The starting design is a 93-residue helical minibinder, modelled with its second and third helices lying across the strands and loops of a pentapeptide repeat-containing protein from Rotaria sp. Silwood1, or possibly one domain of it.

Target: MPGIYAPNIIFDRCRLDLAIFDGAFMPNAKIIDSAIFNTSFDRVYAPDLTMGDVIFYQNNFQGAILHRMNFASGIDIFGTVDMTNADMLDSFTSQQTTINVSVFAHPFLILRNARLSNASFGPINDSNLVIDGGAEETVCK

Starting binder: QSLPYDIDDEEDIEEFAEKMAKIAQYNFMEAVGRILMFVHDVVRASGNLSKKSRRKIRKRLRDFVKKAVNADSKKFAKLVKSLLKEVKKILKQ

Every structure here is computed, and every verdict on binding comes from a prediction rather than a measurement.

On the binder's helix 2, M29, L36 and M37 rest on an aromatic patch that includes the target's F37, Y57 and F78, while H40 and D41 meet its R15. From helix 3, L61 and V65 touch F78, and K51, R54, R55, R58 and R62 form salt bridges along the target's D33, D53 and D76. Each step makes replacements in the binder and is compared with the parent, the best design up to that point.

Q: What does A24Y do on helix 1?

A: The calculation is indifferent, and the parent stays. Neither alanine nor tyrosine keeps steady contact with the target. Binder H40 gains a hydrogen bond to the backbone of target C14, to no evident benefit.

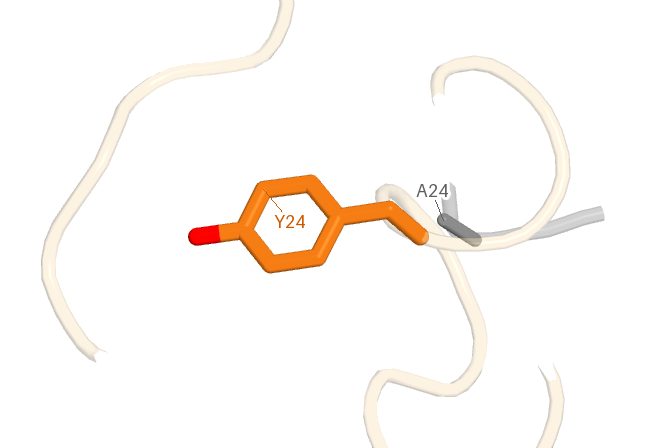
A24Y has no target residue near enough to draw; close-ups show the old side chain in gray, the new in orange and target residues in blue. The close-ups each come from a single predicted structure, whose polar contacts are dashed; the description keeps to bonds found in a majority of the models.

Q: How do R44P on helix 2 and R58K on helix 3 fare together?

A: The variant is a poorer predicted binder and is dropped. In the parent, R44 grazes target R13 and R15, while R58 lies against I55 and pairs with D53 and D76. The variant cannot be placed reliably. Proline may disturb the helix, but its effect is not separated from the lysine's.

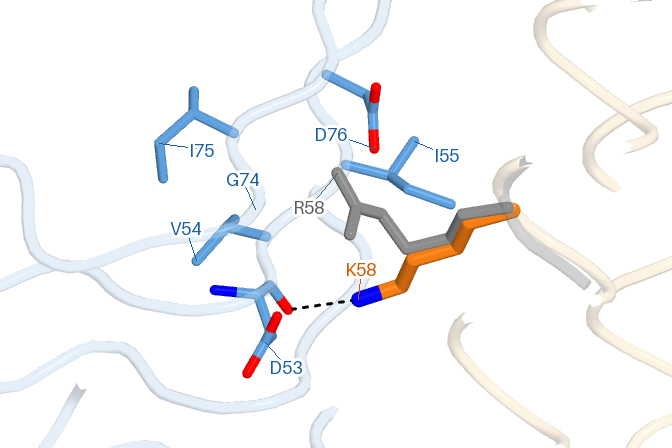
R58K beside target D53, I55 and D76.

Q: What about putting aromatics on both helices, with M37W and R55Y?

A: This is expected to hurt. Binder M37 rests on target R15 and F37, and R55 pairs with D53. Tryptophan may be too bulky, and tyrosine cannot form that salt bridge, but with the docking uncertain neither can be singled out.

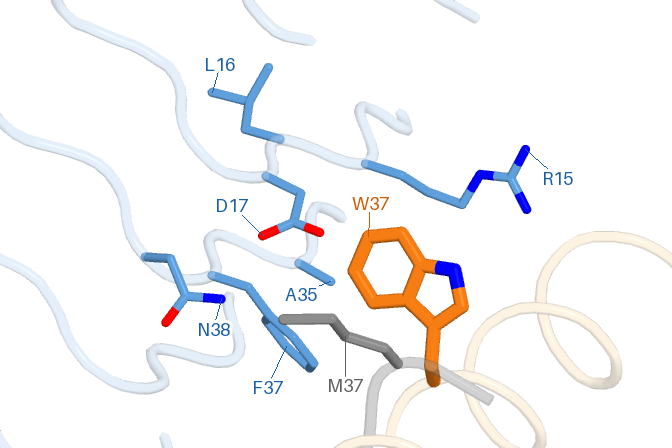
M37W near target R15, D17 and F37.

Q: Next come E30K, R54V and R58K. What happens?

A: The calculation disfavors them and finds no dependable arrangement. Binder E30 only brushes target Y57, whereas R54 has a salt bridge to D33 that valine cannot keep. R58K has now appeared in two losing steps, though never alone.

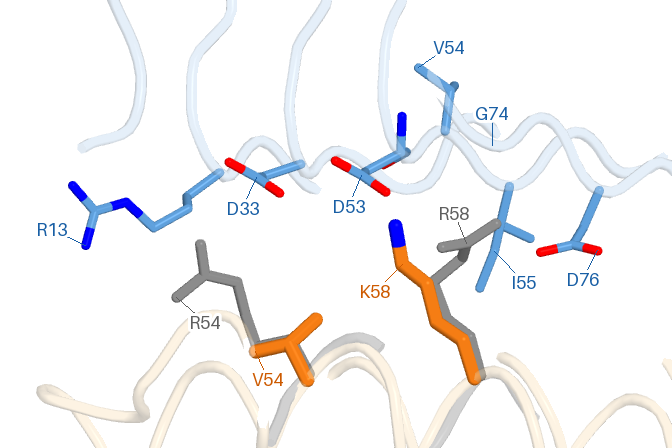
R58K and R54V, laid onto the parent's pose, near target D33, D53 and D76.

Q: What is the effect of L36K, R44E and K51L?

A: The result is a far poorer predicted binder with no clear placement. L36 sits among target F37, Y57 and F78, where a lysine's charge is plausibly unwelcome. The step also reverses the charge near target R13 and R15 and removes K51's salt bridge to D33, so the cause is unresolved.

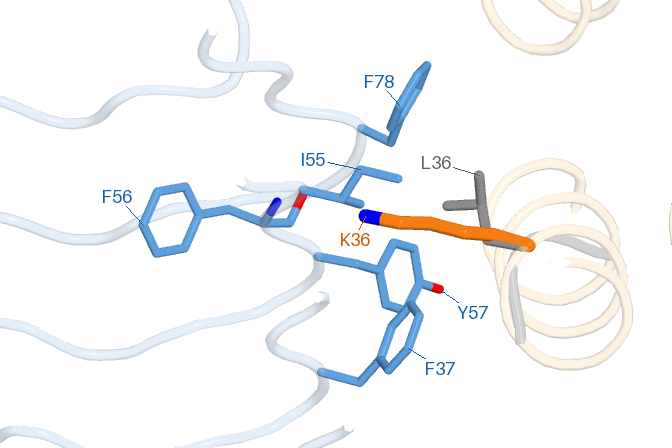
L36K, laid onto the parent's pose, among target F37, Y57 and F78.

Q: And L36M on its own?

A: It is strongly disfavored, and the complex again becomes uncertain. Methionine is hydrophobic too, so greasiness alone seems insufficient. Leucine's branched shape probably fits these target rings better than a longer, more flexible chain does.

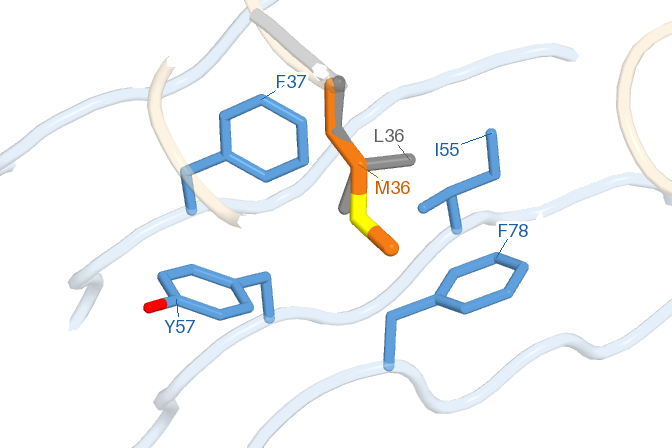
L36M with target F37, I55, Y57 and F78.

Q: What does H40F do on helix 2?

A: It gives a better predicted binder, which becomes the parent. Histidine touches target R15 and A35; phenylalanine keeps both and adds C14 and S34. The larger, less polar ring appears to cover this surface more fully. Binder R55 also settles against target D53.

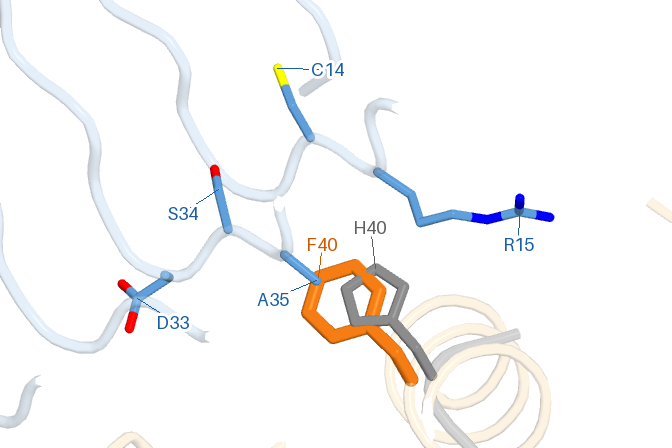
H40F against target C14, R15, S34 and A35.

Q: With F40 in place, how does R55N fare?

A: The replacement is expected to hurt and is not kept. Arginine lies against target D53 and pairs with its charge, while the shorter, neutral asparagine hardly reaches it. Binder R58 also loses its salt bridge to D53, though it gains a hydrogen bond to the backbone of target V54. Weaker charge pairing is a likely cause.

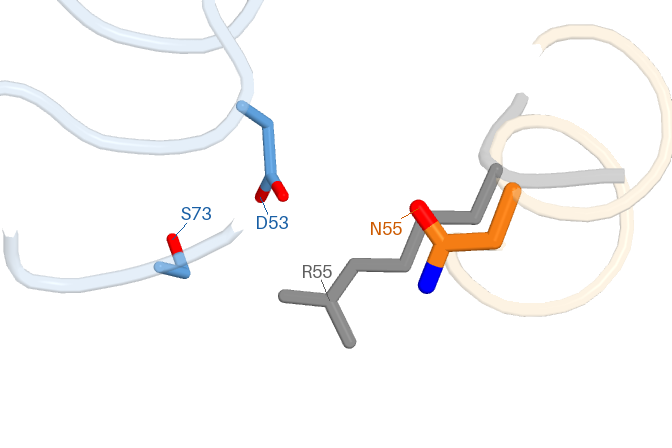
R55N near target D53 and S73.

Q: What follows from M29F on helix 2?

A: Predicted binding falls sharply. The backbone hydrogen bond to target Y57 survives, as does contact with F108, but the packing against Y57 is lost. A rigid ring may be unable to lie along that tyrosine as methionine does.

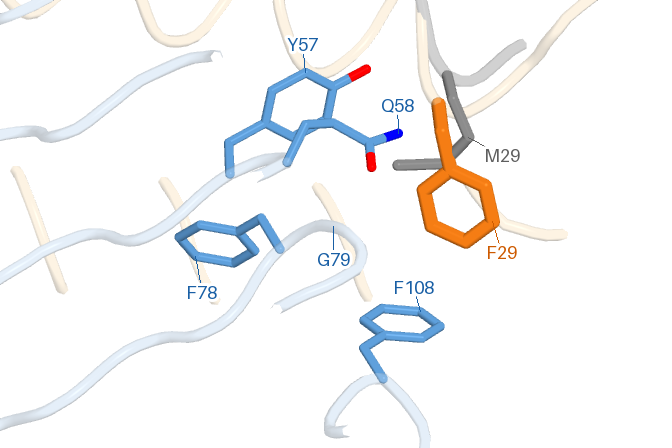
M29F near target Y57, F78 and F108.

Q: How about G33M on helix 2 with I90L on helix 4?

A: The calculation favors the pair, and both are carried forward. Glycine scarcely meets target F37 and Y57, whereas methionine packs against both. Position 90 has no steady target contact either way, so filling the gap at 33 is the likelier explanation, though it is not tested alone. Binder F40 and R44 also pick up target R13, while M29 lets go of F108.

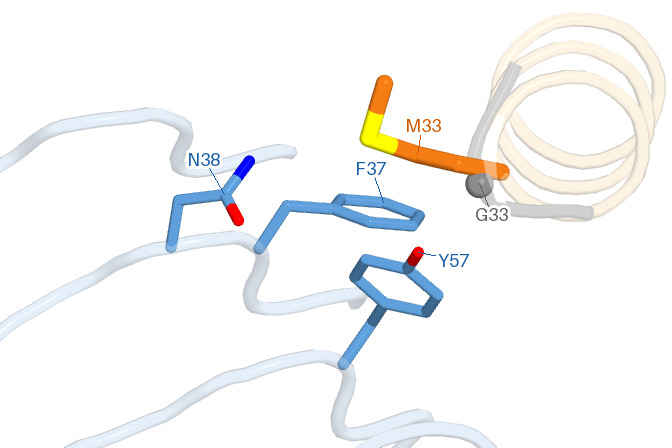
G33M beside target F37, N38 and Y57.

Q: What does G47K do in the loop after helix 2?

A: Predicted binding is about the same, so the parent stands. Lysine, like glycine, only skims target R13. Binder F40 loses its contact with R13 at little apparent cost.

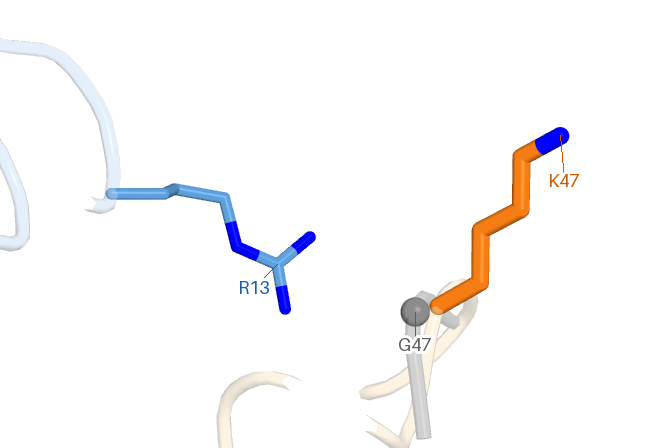
G47K near target R13.

Q: What happens with D41L, opposite target R15?

A: It is expected to hurt badly. Aspartate both touches R15 and forms a salt bridge with it. Leucine offers no countercharge, and the variant has no trustworthy docking. Since this is a lone replacement, it suggests that the charge pair helps anchor helix 2.

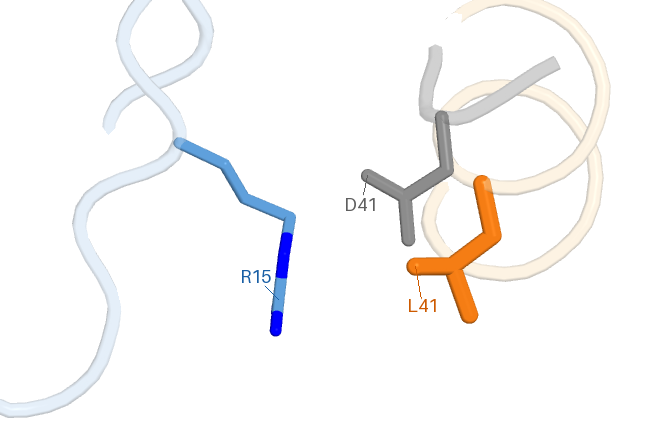
D41L facing target R15.

Q: How do M37Q and R44W fare on the same helix?

A: They make a much poorer predicted binder. Glutamine hydrogen-bonds to target D17 and still touches F37, but gives up methionine's packing on R15 and D17. Tryptophan reaches target K141 and stays against R13, yet loses arginine's hydrogen bond to the R13 backbone. Binder M33 also slips off F37, and F40 off R13 and C14. The new contacts seem not to repay these losses, whichever replacement is responsible.

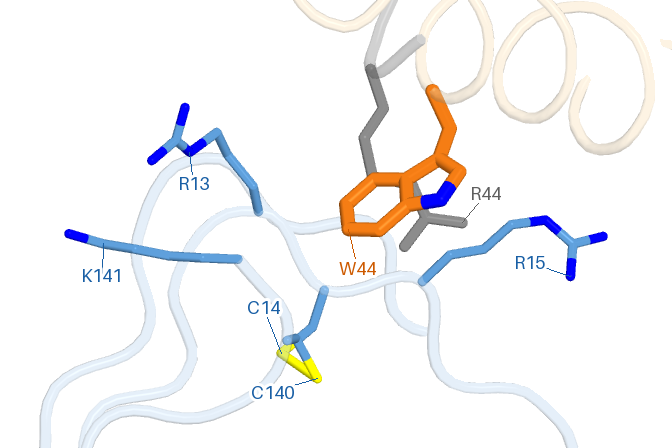
R44W near target R13, R15 and K141.

Q: What do I7V, V32L and R58M do together?

A: They are expected to help, and this variant becomes the parent. Loop position 7 stays clear of the target, and L32 just brushes target F78 and A105. M58 packs on I55 and D76 without arginine's salt bridges, while binder R54 leaves D33 to pair with D53 and D76. Those aspartates thus keep a partner, which may be why methionine suits 58, although no single replacement can take the credit.

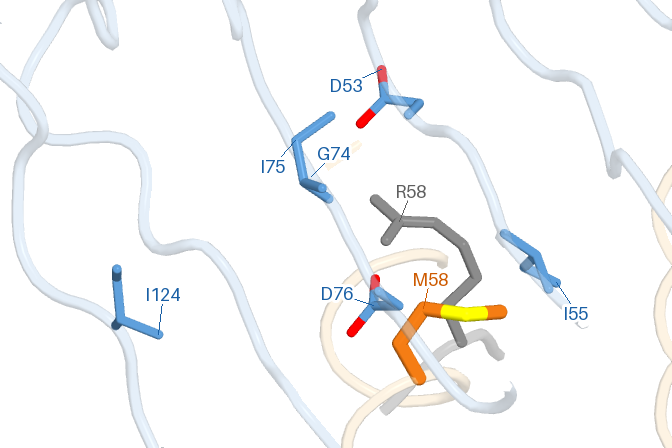
R58M beside target D53, I55 and D76.

Q: What about L36G, R54Y and K66I?

A: The calculation strongly disfavors the set and cannot settle on a complex. Glycine removes the side chain that meets target F37 and F78. Tyrosine lacks R54's charge for D53 and D76, and isoleucine alters the residue lying on target F104. The loss fits the earlier sensitivity at 36, but all three could contribute.

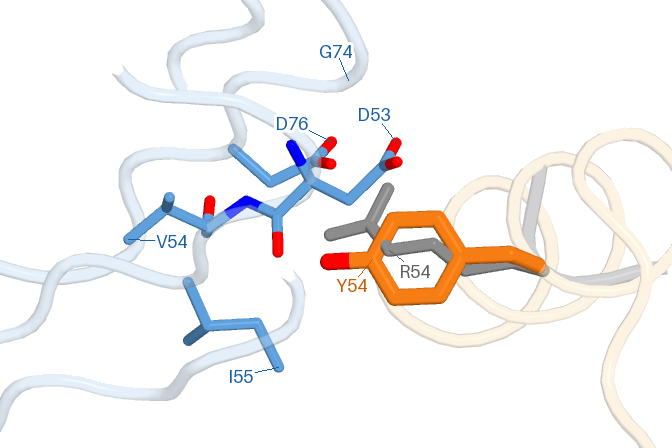
R54Y, laid onto the parent's pose, near target D53, G74 and D76.

Q: How does the design respond to E30M, M37V and K66M?

A: It becomes a far poorer predicted binder, without a reliable position on the target. E30 is marginal to target Y57 and K66 touches F104, while M37 spans R15, D17 and F37. Valine is shorter and less comfortable in a helix, making it a plausible but unproven cause.

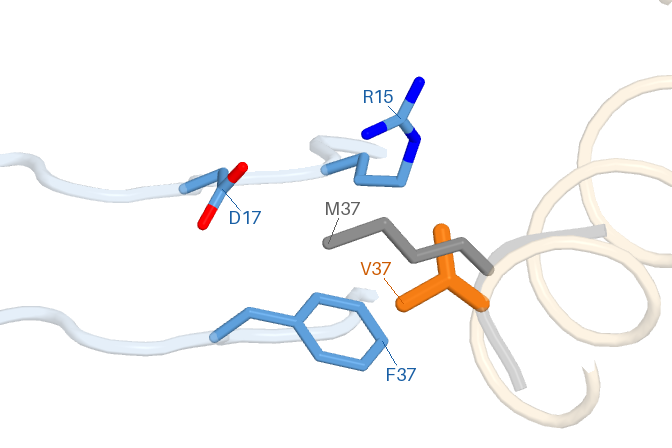
M37V, laid onto the parent's pose, near target R15, D17 and F37.

Q: What if M58R restores the arginine, alongside V65A?

A: The prediction hardly moves, and the parent is retained. R58 takes back target D53 and D76, and binder R54 returns to D33. Alanine at 65 keeps target F78 and F104 but loses A105. Either charge arrangement appears workable, though the two replacements could offset each other.

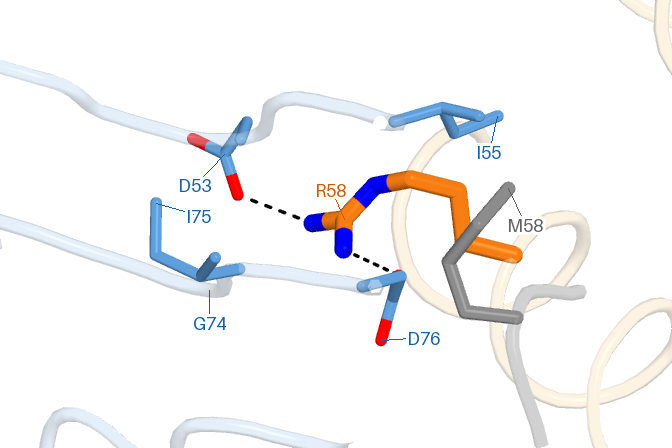
M58R with target D53, I55 and D76.

Q: What comes of M58T and R62N on helix 3?

A: They are expected to hurt greatly, and the docking is unresolved. In the parent, M58 covers target I55 and D76, while R62 pairs with D76 and lies on F78 and N100. Both new side chains are shorter and neutral, so lost reach and lost charge may each matter.

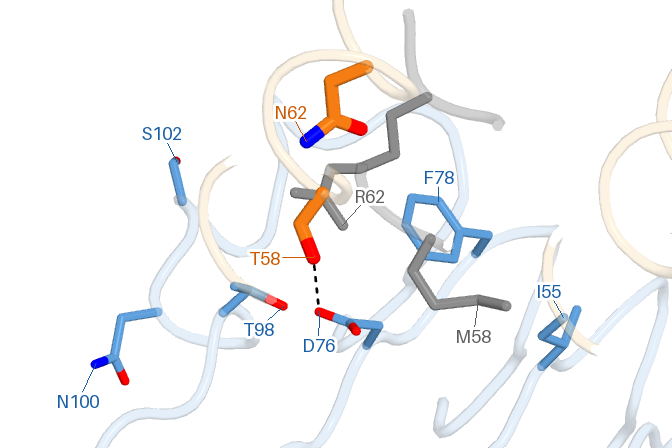
R62N and M58T near target I55, D76, F78 and N100.

The best design overall carries I7V, V32L, G33M, H40F, R58M and I90L. It is a far better predicted binder than the start, with a confidently modelled interface.

Final binder: QSLPYDVDDEEDIEEFAEKMAKIAQYNFMEALMRILMFVFDVVRASGNLSKKSRRKIMKRLRDFVKKAVNADSKKFAKLVKSLLKEVKKLLKQ

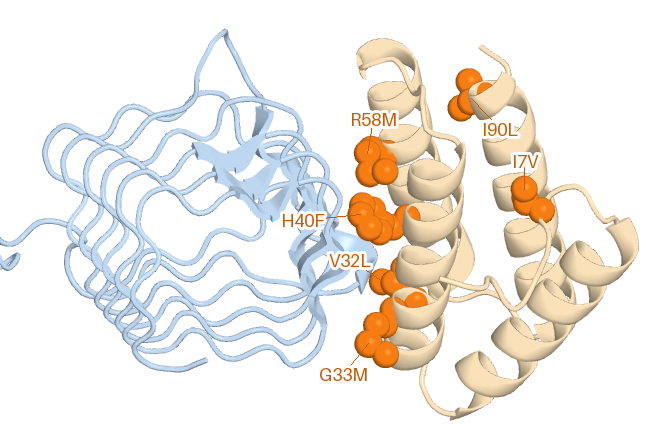
The final complex, with the target in pale blue, the binder in pale orange and side chains that differ from the start as orange spheres.

For this target, the predictions favor well-fitted hydrophobic side chains over its F37, Y57 and F78: methionine at binder position 29, leucine at 36, and probably methionine at 33 and 37, supported by L61 and V65. Around target R15, they favor phenylalanine at 40 and aspartate at 41. Along target D53 and D76, they favor long, positive side chains on helix 3, such as R54, R55 and R62, with methionine or arginine at 58.

The calculations argue against a ring at 29, even a mild swap at 36, and removing the charge at 41 or 55. Changes at 37, 44, 54 and 62 also lose, but only ever appear in combination, so those warnings are less certain. Larger side chains at 24 and 47, which have little or no reach to the target, bring no predicted gain.